# Substitutions in a minibinder against an AraC effector-binding domain

The target is an AraC effector-binding domain-containing protein from Paracoccaceae.

Target sequence: MGYEISVRELGAVRLAGVLHRGDYRKLGSSFERLRDLLAPGDWAQVRRAAAVGHDNPRHIAEADLRAHACVLVTEAFALRPPFEEIRYPAGRYAVMLLRGPCDQLPETGRRFIEDWLAVSGEAAAGPAPYEVYLNDPRDTPPAELLTEVRLPLV

Starting binder sequence: SELILHFKIGDYPIYVHIILDKDGNTVYVKVTIIVTDPNGKKKTFEMETTDLDGYKAEADAVFQKARAYLLQQLPPEFSERVDLLVRILREFMN

Structure prediction before any mutation:
């Protein structure tokens, strides 16, 4: 498992997602639901899988955790229920690239980026980070999985 | 396990690269810390070892050398951030 943290200038992102409640380790079922809701024509507008964890498991009871299982989409994506839109602005981001299985503790990764914020003197802008899955776990060995956690900075 | 950090403390860019590969009773560790001063001059602190019993102490010696250098170069207001960096690096070694 490996970590790389740096500051990057990123473009704006449009996410279309479905709400997930409860244990973040079960987010895979929400991604399956998301895929079932996408029509064949939608796939031209879909880029990468993503997720937004809205609640910190260290502070919120497991049953009350909220996340969105998402896809990055173009502006042409036809947003409709139950899809919810989440947008992230262009700007500066702390980007943590994770190599390896992420099944254990997404919260460990978030805690590590928070330590980096304190050391670097950077300030979070306010919105929750989003995670982008750079390869597909269905056809990628766990040791080769790549995930980016992207945190908006002031 | 691999850690790569890119950040600044004051006007000093800092690059950290730690490789810690532990498999049963063997280990490989490589630590590289590069501090760049405001004039672009680089100071490198590094070690590499396979010593299963000594690698944490060898890495800590590198962290302390980097700490001492940074404390000498930076105003006292940055001391807490320098000490925090060392704690983060020590935690990665565990």
């Amino acid at each position: 498992m490996g970590y790389e943290i740096s500051v990057r200038e990123l473009g704006a992102v449009r996410l279309a997602g479905v709400l997930h409640r409860g244990d973040y380790r079960k987010l895979g079922s929400s991604f399956e639901r998301l895929r079932d809701l996408l029509a064949p024509g939608d796939w031209a507008q879909v880029r990468r899988a993503a997720a937004v964890g809205h609640d910190n498991p260290r502070h919120i009871a497991e049953a009350d955790l909220r996340a969105h299982a998402c896809v990055l989409v173009t502006e042409a994506f036809a947003l409709r229920p139950p899809f919810e839109e989440i947008r992230y602005p262009a700007g500066r981001y702390a980007v943590m690239l994770l190599r390896g299985p992420c099944d254990q503790l997404p919260e460990t990764g978030r805690r590590f980026i928070e330590d980096w914020l304190a050391v670097s003197g950077e300030a979070a802008a306010g919105p929750a980070p989003y995670e982008v899955y750079l390869n597909d776990p269905r056809d990628t060995p766990p040791a080769e999985l790549l995930t980016e956690v992207r945190l908006p900075l002031v | 396990s691999e850690l790569i950090l890119h950040f600044k403390i004051g006007d000093y860019p800092i690059y950290v690269h730690i490789i810690l590969d532990k498999d049963g009773n063997t280990v490989y560790v490589k630590v590289t810390i590069i501090v760049t001063d405001p004039n672009g001059k680089k100071k490198t602190f590094e070690m590499e070892t396979t010593d299963l019993d000594g690698y944490k102490a060898e890495a800590d010696a590198v962290f302390q050398k980097a700490r001492a250098y940074l404390l000498q170069q930076l105003p006292p207001e940055f001391s807490e951030r320098v000490d925090l960096l060392v704690r983060i690096l020590r935690e990665f070694m565990n």

All structures and effects on binding described here are computed, not measured.

## Trial 1: E2N

Binder residue E2 lies in the first strand, where its backbone hydrogen-bonds to the backbone of target M1 and Y3. With asparagine in its place, predicted affinity decreases relative to the starting design.

The variant has no reliably modelled binding pose, so its contacts cannot be assessed. Asparagine is generally a poor strand former and might loosen the pairing, although the original backbone contacts do not themselves explain a side-chain preference. E2 is retained.

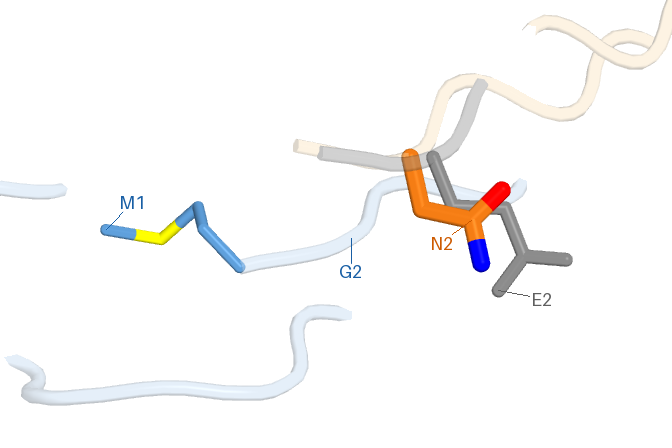
The E2N site near target M1 and G2, with the old side chain in gray, the new one in orange and target residues in blue. These views use one predicted model apiece and draw its polar contacts as dashes; the text goes by what most predictions agree on, which may be fewer bonds.

## Trial 2: L84F

L84, in the binder's second helix, packs against A118 and V119 on a target helix. Replacing it with phenylalanine gives a design that is predicted to bind worse than the starting one.

Again, the prediction does not settle on a dependable pose. One possibility is that this small hydrophobic patch suits the shape of leucine and cannot easily accommodate a rigid ring. The substitution is dropped.

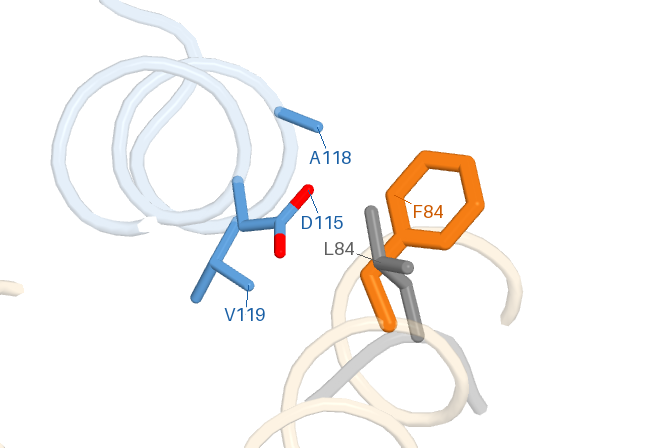
L84F shown with target D115, A118 and V119.

## Trial 3: I88F

One turn further along the same binder helix, I88 rests against target D115 and V119. Predicted affinity increases when it becomes phenylalanine.

The ring keeps those contacts and also reaches target F112 and W116, while binder R81 gains packing against target G121. The likely benefit is that a larger, flat side chain covers aromatic surface that isoleucine leaves unused. I88F is carried forward, and this variant becomes the best design so far.

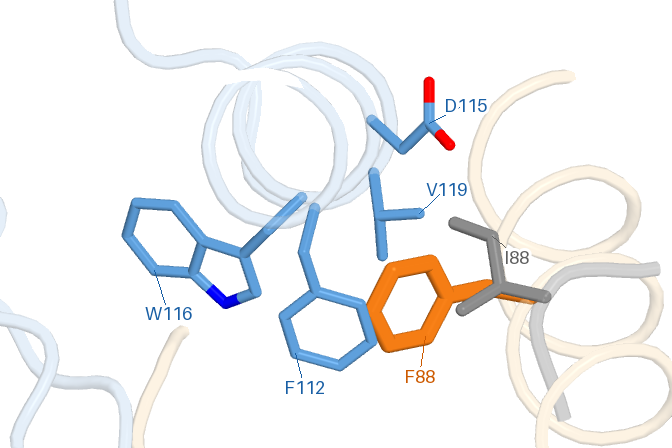
I88F shown with target F112, D115, W116 and V119.

## Trial 4: R81K

R81, in the binder's second helix, hydrogen-bonds to the backbone of target V119 and S120 and packs against G121, where the target helix gives way to a loop. With lysine here, predicted affinity falls sharply relative to the best design so far.

No trustworthy pose emerges for the variant. Lysine preserves the positive charge, so charge alone appears insufficient. Arginine's longer side chain ends in a planar guanidinium group, which is probably better placed to bridge the exposed backbone carbonyls at the end of a helix. R81 stays.

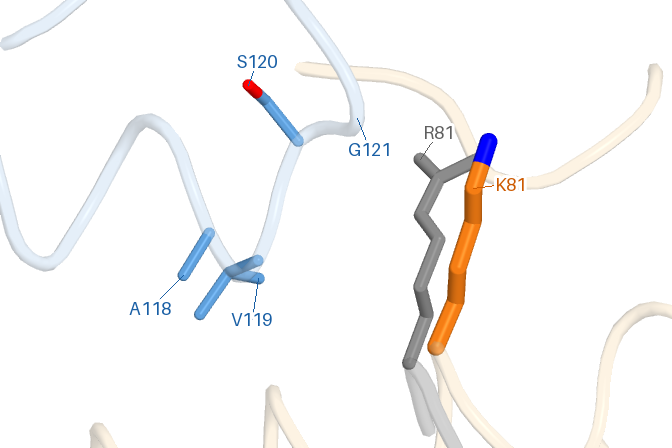
R81K shown with target A118, V119, S120 and G121.

## Trial 5: D11N/H17R/T26K/E91D

These substitutions affect D11 in a binder loop, H17 in the second strand, T26 in the third strand and E91 in the second helix. None of these residues makes a persistent target contact in the best design so far. The combined variant comes out ahead in the prediction.

N11, R17 and K26 also make no lasting contact, and D91 lies near the like-charged target D115. Binder F88 gains packing against target R111 but loses F112 and V119, and binder L3 also loses F112. These changes do not readily explain the improvement, and no single substitution can be credited. All four are carried forward.

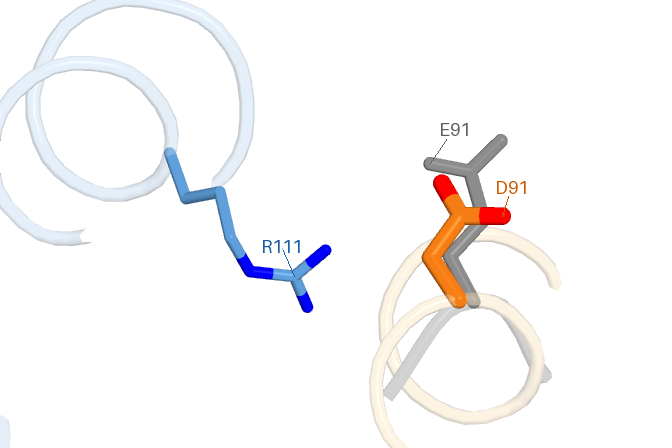
E91D shown with target R111.

## Trial 6: R81I

Binder R81 still hydrogen-bonds to the backbone of target V119 and S120, and it packs against S120 and G121. The isoleucine variant is predicted to bind far worse than the best design so far.

Its placement on the target is too uncertain to interpret. Isoleucine is short and has no side-chain hydrogen-bond donor, so it cannot reproduce the bonds that arginine makes. Together with R81K, this suggests that the position depends on both reach and hydrogen-bonding geometry. Arginine is kept.

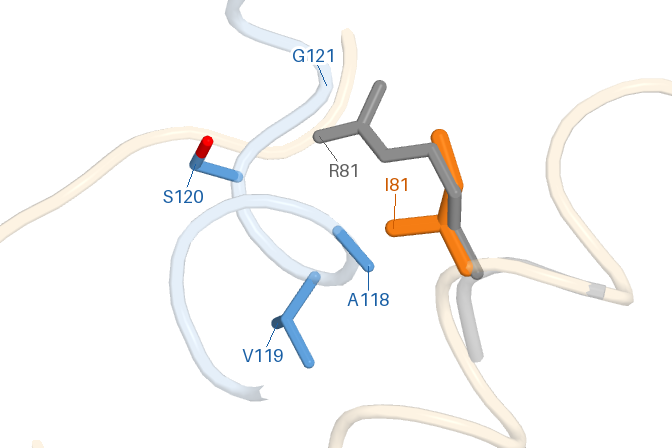
R81I shown with target A118, V119, S120 and G121.

## Trial 7: L84I

In the best design so far, binder L84 packs against target A118. Exchanging it for its isomer isoleucine produces a large decrease in predicted affinity.

I84 touches both A118 and V119, while binder R81 loses its packing against G121. Touching more of the target is therefore not necessarily helpful. Isoleucine branches close to the backbone, which may suit the binder helix less well or disturb the seating of nearby R81. Since phenylalanine is also disfavored, the site seems to select for leucine's shape as well as its hydrophobicity. L84 remains.

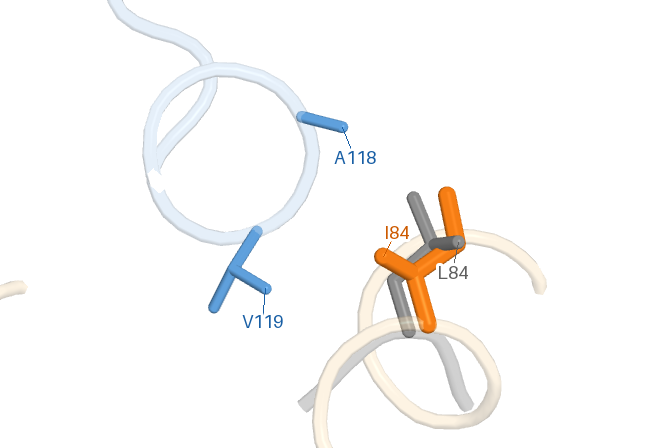
L84I shown with target A118 and V119.

## Trial 8: F92L

F92, near the end of the binder's second helix, packs against Y3 on a target strand. On substitution with leucine, the design comes out far behind the best design so far in the prediction.

L92 contacts target F112 in place of Y3. Binder F88 also shifts toward F112 and loses R111 and W116, and binder D91 is no longer close to D115. The ring at position 92 probably both covers target Y3 and helps hold F88 in position. Any relief of charge repulsion evidently does not compensate, and F92 is retained.

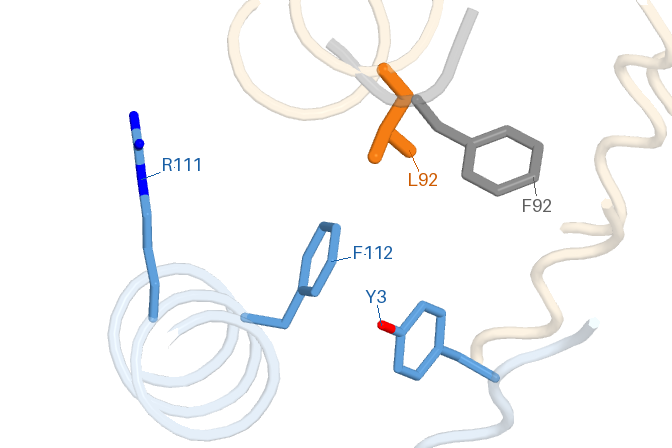
F92L shown with target Y3, R111 and F112.

## Trial 9: L3M

L3, in the binder's first strand, packs against target Y3. Predicted affinity rises with methionine at this position.

Binder M3 touches the same tyrosine, and binder F88 regains contact with target V119. The unbranched, flexible methionine may fit more comfortably against the aromatic ring, but the contacts change too little to establish a cause. L3M joins the best design so far.

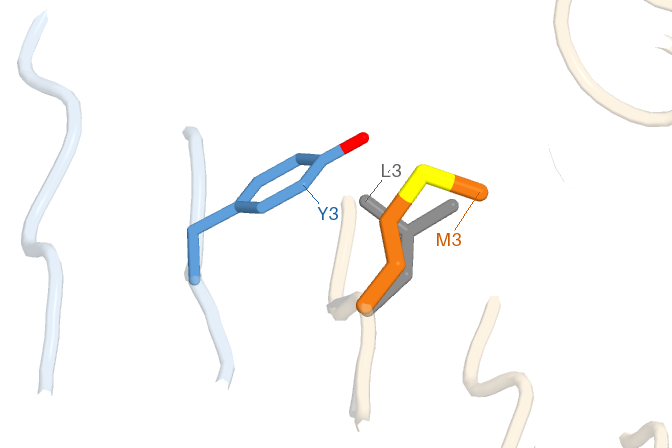
Binder L3M shown with target Y3.

## Trial 10: M3Y

The newly introduced binder M3, which lies against target Y3, is replaced with tyrosine. The resulting design is predicted to bind better than the methionine version.

Binder Y3 packs across target M1, G2 and Y3. Binder S1 gains a hydrogen bond to the backbone of target M1, binder L5 gains packing against target Y3, and the backbone of binder H6 forms a hydrogen bond to target W116. Packing is lost between binder H6 and target E4, and between binder F88 and target V119.

The broad ring probably covers the target's N-terminal segment more fully, helped by the absence of a side chain on G2, and may settle the strand pairing around it. M3Y is carried forward.

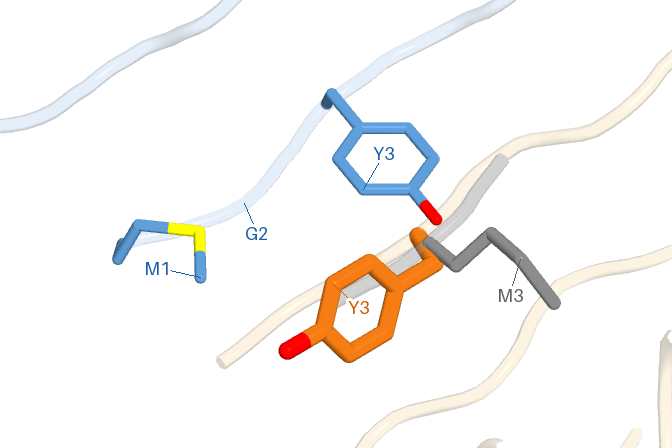
Binder M3Y shown with target M1, G2 and Y3.

## Trial 11: L85R

L85, in the binder's second helix, makes a hydrophobic contact with target V119. With arginine here, predicted affinity decreases markedly relative to the best design so far.

R85 still packs against V119 and hydrogen-bonds to its backbone. However, binder R81 loses its hydrogen bonds to V119 and S120, and binder L5 loses contact with target Y3. The two arginines probably compete for the same helix end and repel one another, so the new bond comes at the expense of an established arrangement. Leucine is kept.

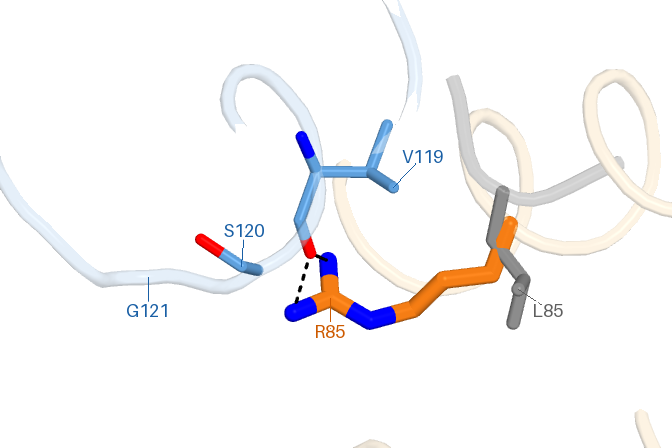
L85R shown with target V119, S120 and G121.

## Trial 12: E2I/F7G/F88L/F92L

In the binder's first strand, E2 pairs through its backbone with target M1 and Y3, and F7 packs against target W116 and V119. In its second helix, F88 packs against target R111, D115 and W116 and makes a backbone hydrogen bond to R111, while F92 lies against target Y3 and R111. With all four replaced, predicted affinity falls far below that of the best design so far.

I2 preserves the backbone pairing, but G7 only grazes W116 and S120. L88 keeps D115 and W116 while losing R111, and L92 has only marginal contact with R111. Elsewhere, binder S1, Y3 and L5 lose contacts with the target's N-terminal segment, although binder L5, H6 and R81 gain some packing.

Removing three aromatic rings probably leaves the interface poorly filled. F92L is unfavorable alone in trial 8, but the contributions of the other substitutions cannot be separated. None is adopted.

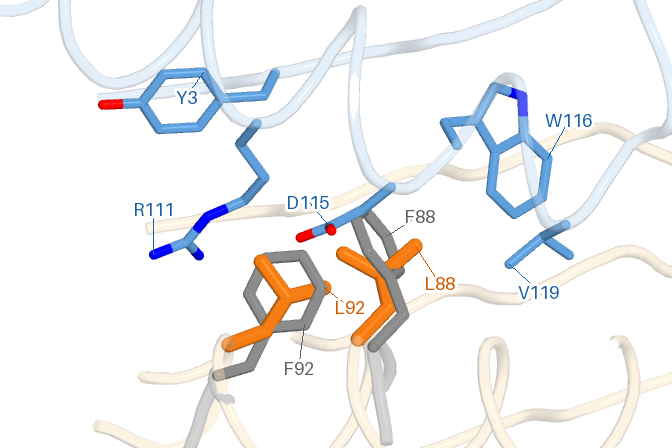
F88L and F92L shown with target Y3, R111, D115, W116 and V119.

## Trial 13: S1A/K8E/R81M/F88Y

Binder S1 hydrogen-bonds to the backbone of target M1, and K8, in the same strand, only brushes target S120. Binder R81 bonds to the backbone of target V119 and S120, and F88 engages target R111, D115 and W116. The variant with all four substitutions is predicted to bind much worse than the best design so far.

A1 and E8 make only glancing contacts, and M81 lies loosely by V119, S120 and G121 without hydrogen bonds. Y88 packs against D115, W116 and V119 but loses R111, and binder L84 loses target A118. Given the earlier results at position 81, removal of arginine is a plausible major cause, though this trial does not isolate it or show how F88Y would fare alone. The set is discarded.

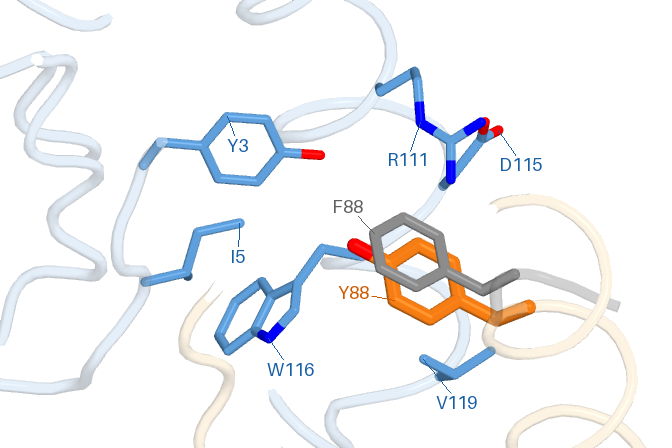
F88Y shown with target Y3, I5, R111, D115, W116 and V119.

## Trial 14: F88K

Binder F88, which lies against target R111, D115 and W116, is changed to lysine. In the prediction, this variant comes out far behind the best design so far.

K88 packs against D115 and forms a salt bridge with it, but gives up R111 and W116. Binder D91 no longer sits near D115 and loses a salt bridge to target R111 that is present in the best design so far. Binder E2 loses its backbone bond to target M1, while binder L84 gains target V119. An ion pair apparently cannot replace the broad packing of the ring, in keeping with the advantage of phenylalanine over isoleucine. F88 stays.

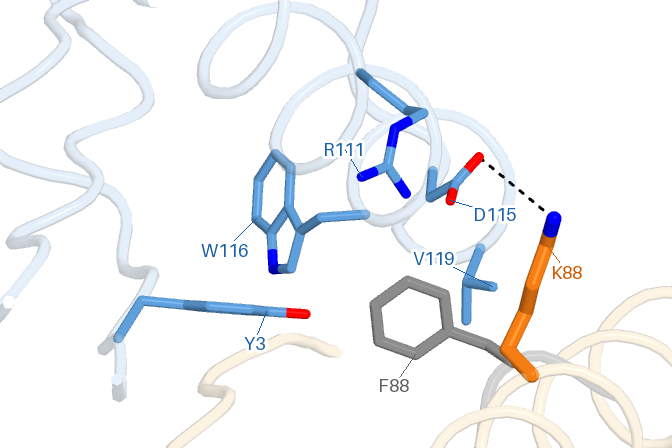
F88K shown with target Y3, R111, D115, W116 and V119.

## Trial 15: K8M

K8, in the binder's first strand, has only fleeting contact with target S120. Methionine here leaves predicted affinity essentially unchanged from the best design so far.

M8 is just as marginal to the interface. The side chain probably contributes too little for the loss of its charge to matter. The substitution is not taken up.

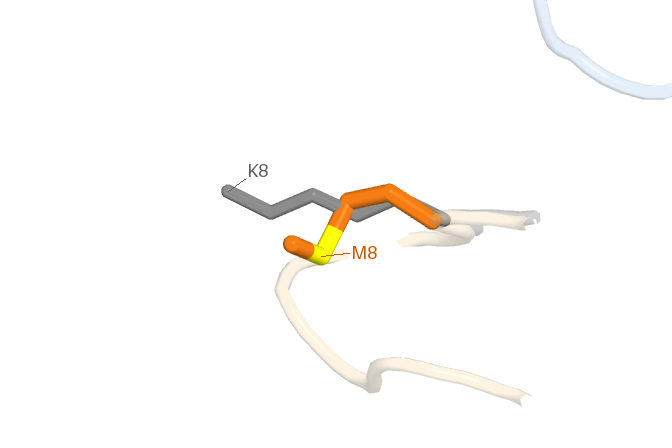
The K8M site, with no target residue close enough to be drawn.

## Trial 16: S1A

S1, at the binder's N terminus, hydrogen-bonds to the backbone of target M1. The alanine variant is predicted to bind about as well as the best design so far.

A1 loses the bond and only skims M1, while binder H6 regains packing against target E4. A hydrogen bond between two chain ends is probably exposed to water and worth little. This also makes S1A an unlikely cause of the decline in trial 13. S1 is retained.

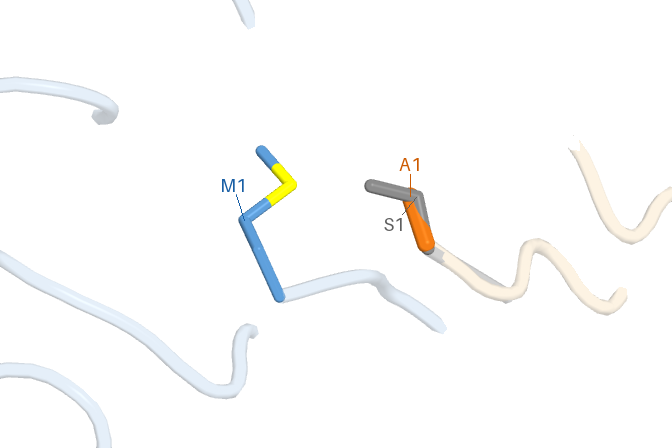
S1A shown with target M1.

## The final design

The best design overall is the one from trial 10, which carries L3Y/D11N/H17R/T26K/I88F/E91D relative to the start. It is predicted to bind far better than the starting design, and its interface is modelled with confidence.

Final binder sequence: SEYILHFKIGNYPIYVRIILDKDGNKVYVKVTIIVTDPNGKKKTFEMETTDLDGYKAEADAVFQKARAYLLQQLPPEFSERVDLLVRFLRDFMN

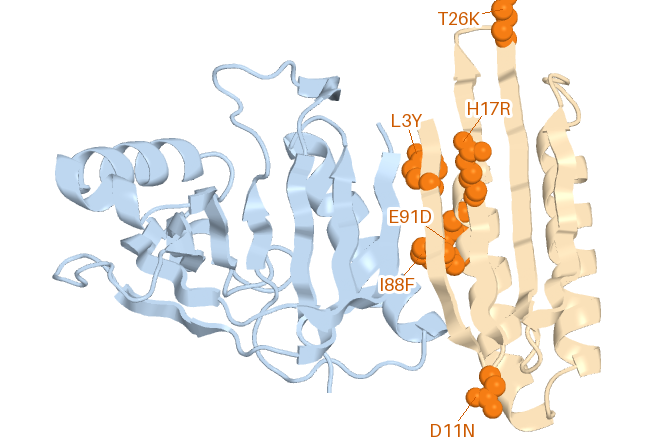
The whole final complex, with the target in pale blue, the binder in pale orange and the side chains that differ from the start as orange spheres.

## What the predictions favor against this target

The predictions favor a binder that pairs a strand with the target's N-terminal segment and lays a helix against target residues R111 to S120. The backbones of binder E2, I4 and H6 provide the pairing with target M1, Y3 and I5. At binder position 3, tyrosine is preferred to methionine, and methionine to leucine. Binder L5 and F7 add hydrophobic packing, although neither is tested alone.

On the binder helix, the favored side chains are arginine at 81 to bond with the backbone of target V119 and S120, leucine at 84 and 85 against target A118 and V119, and phenylalanine at 88 and 92 against target Y3, R111, D115 and W116. Binder D91 forms a salt bridge with target R111 but also lies near D115, and its individual value is unresolved.

The predictions argue against replacing binder R81, even with lysine, and against a second arginine at 85. They also disfavor phenylalanine or isoleucine at 84, smaller nonaromatic side chains at 88 or 92, and asparagine at 2. Binder positions 1 and 8 tolerate alanine and methionine, respectively. A new hydrogen bond or salt bridge is not favored when it displaces the arginine's bonds or the aromatic packing.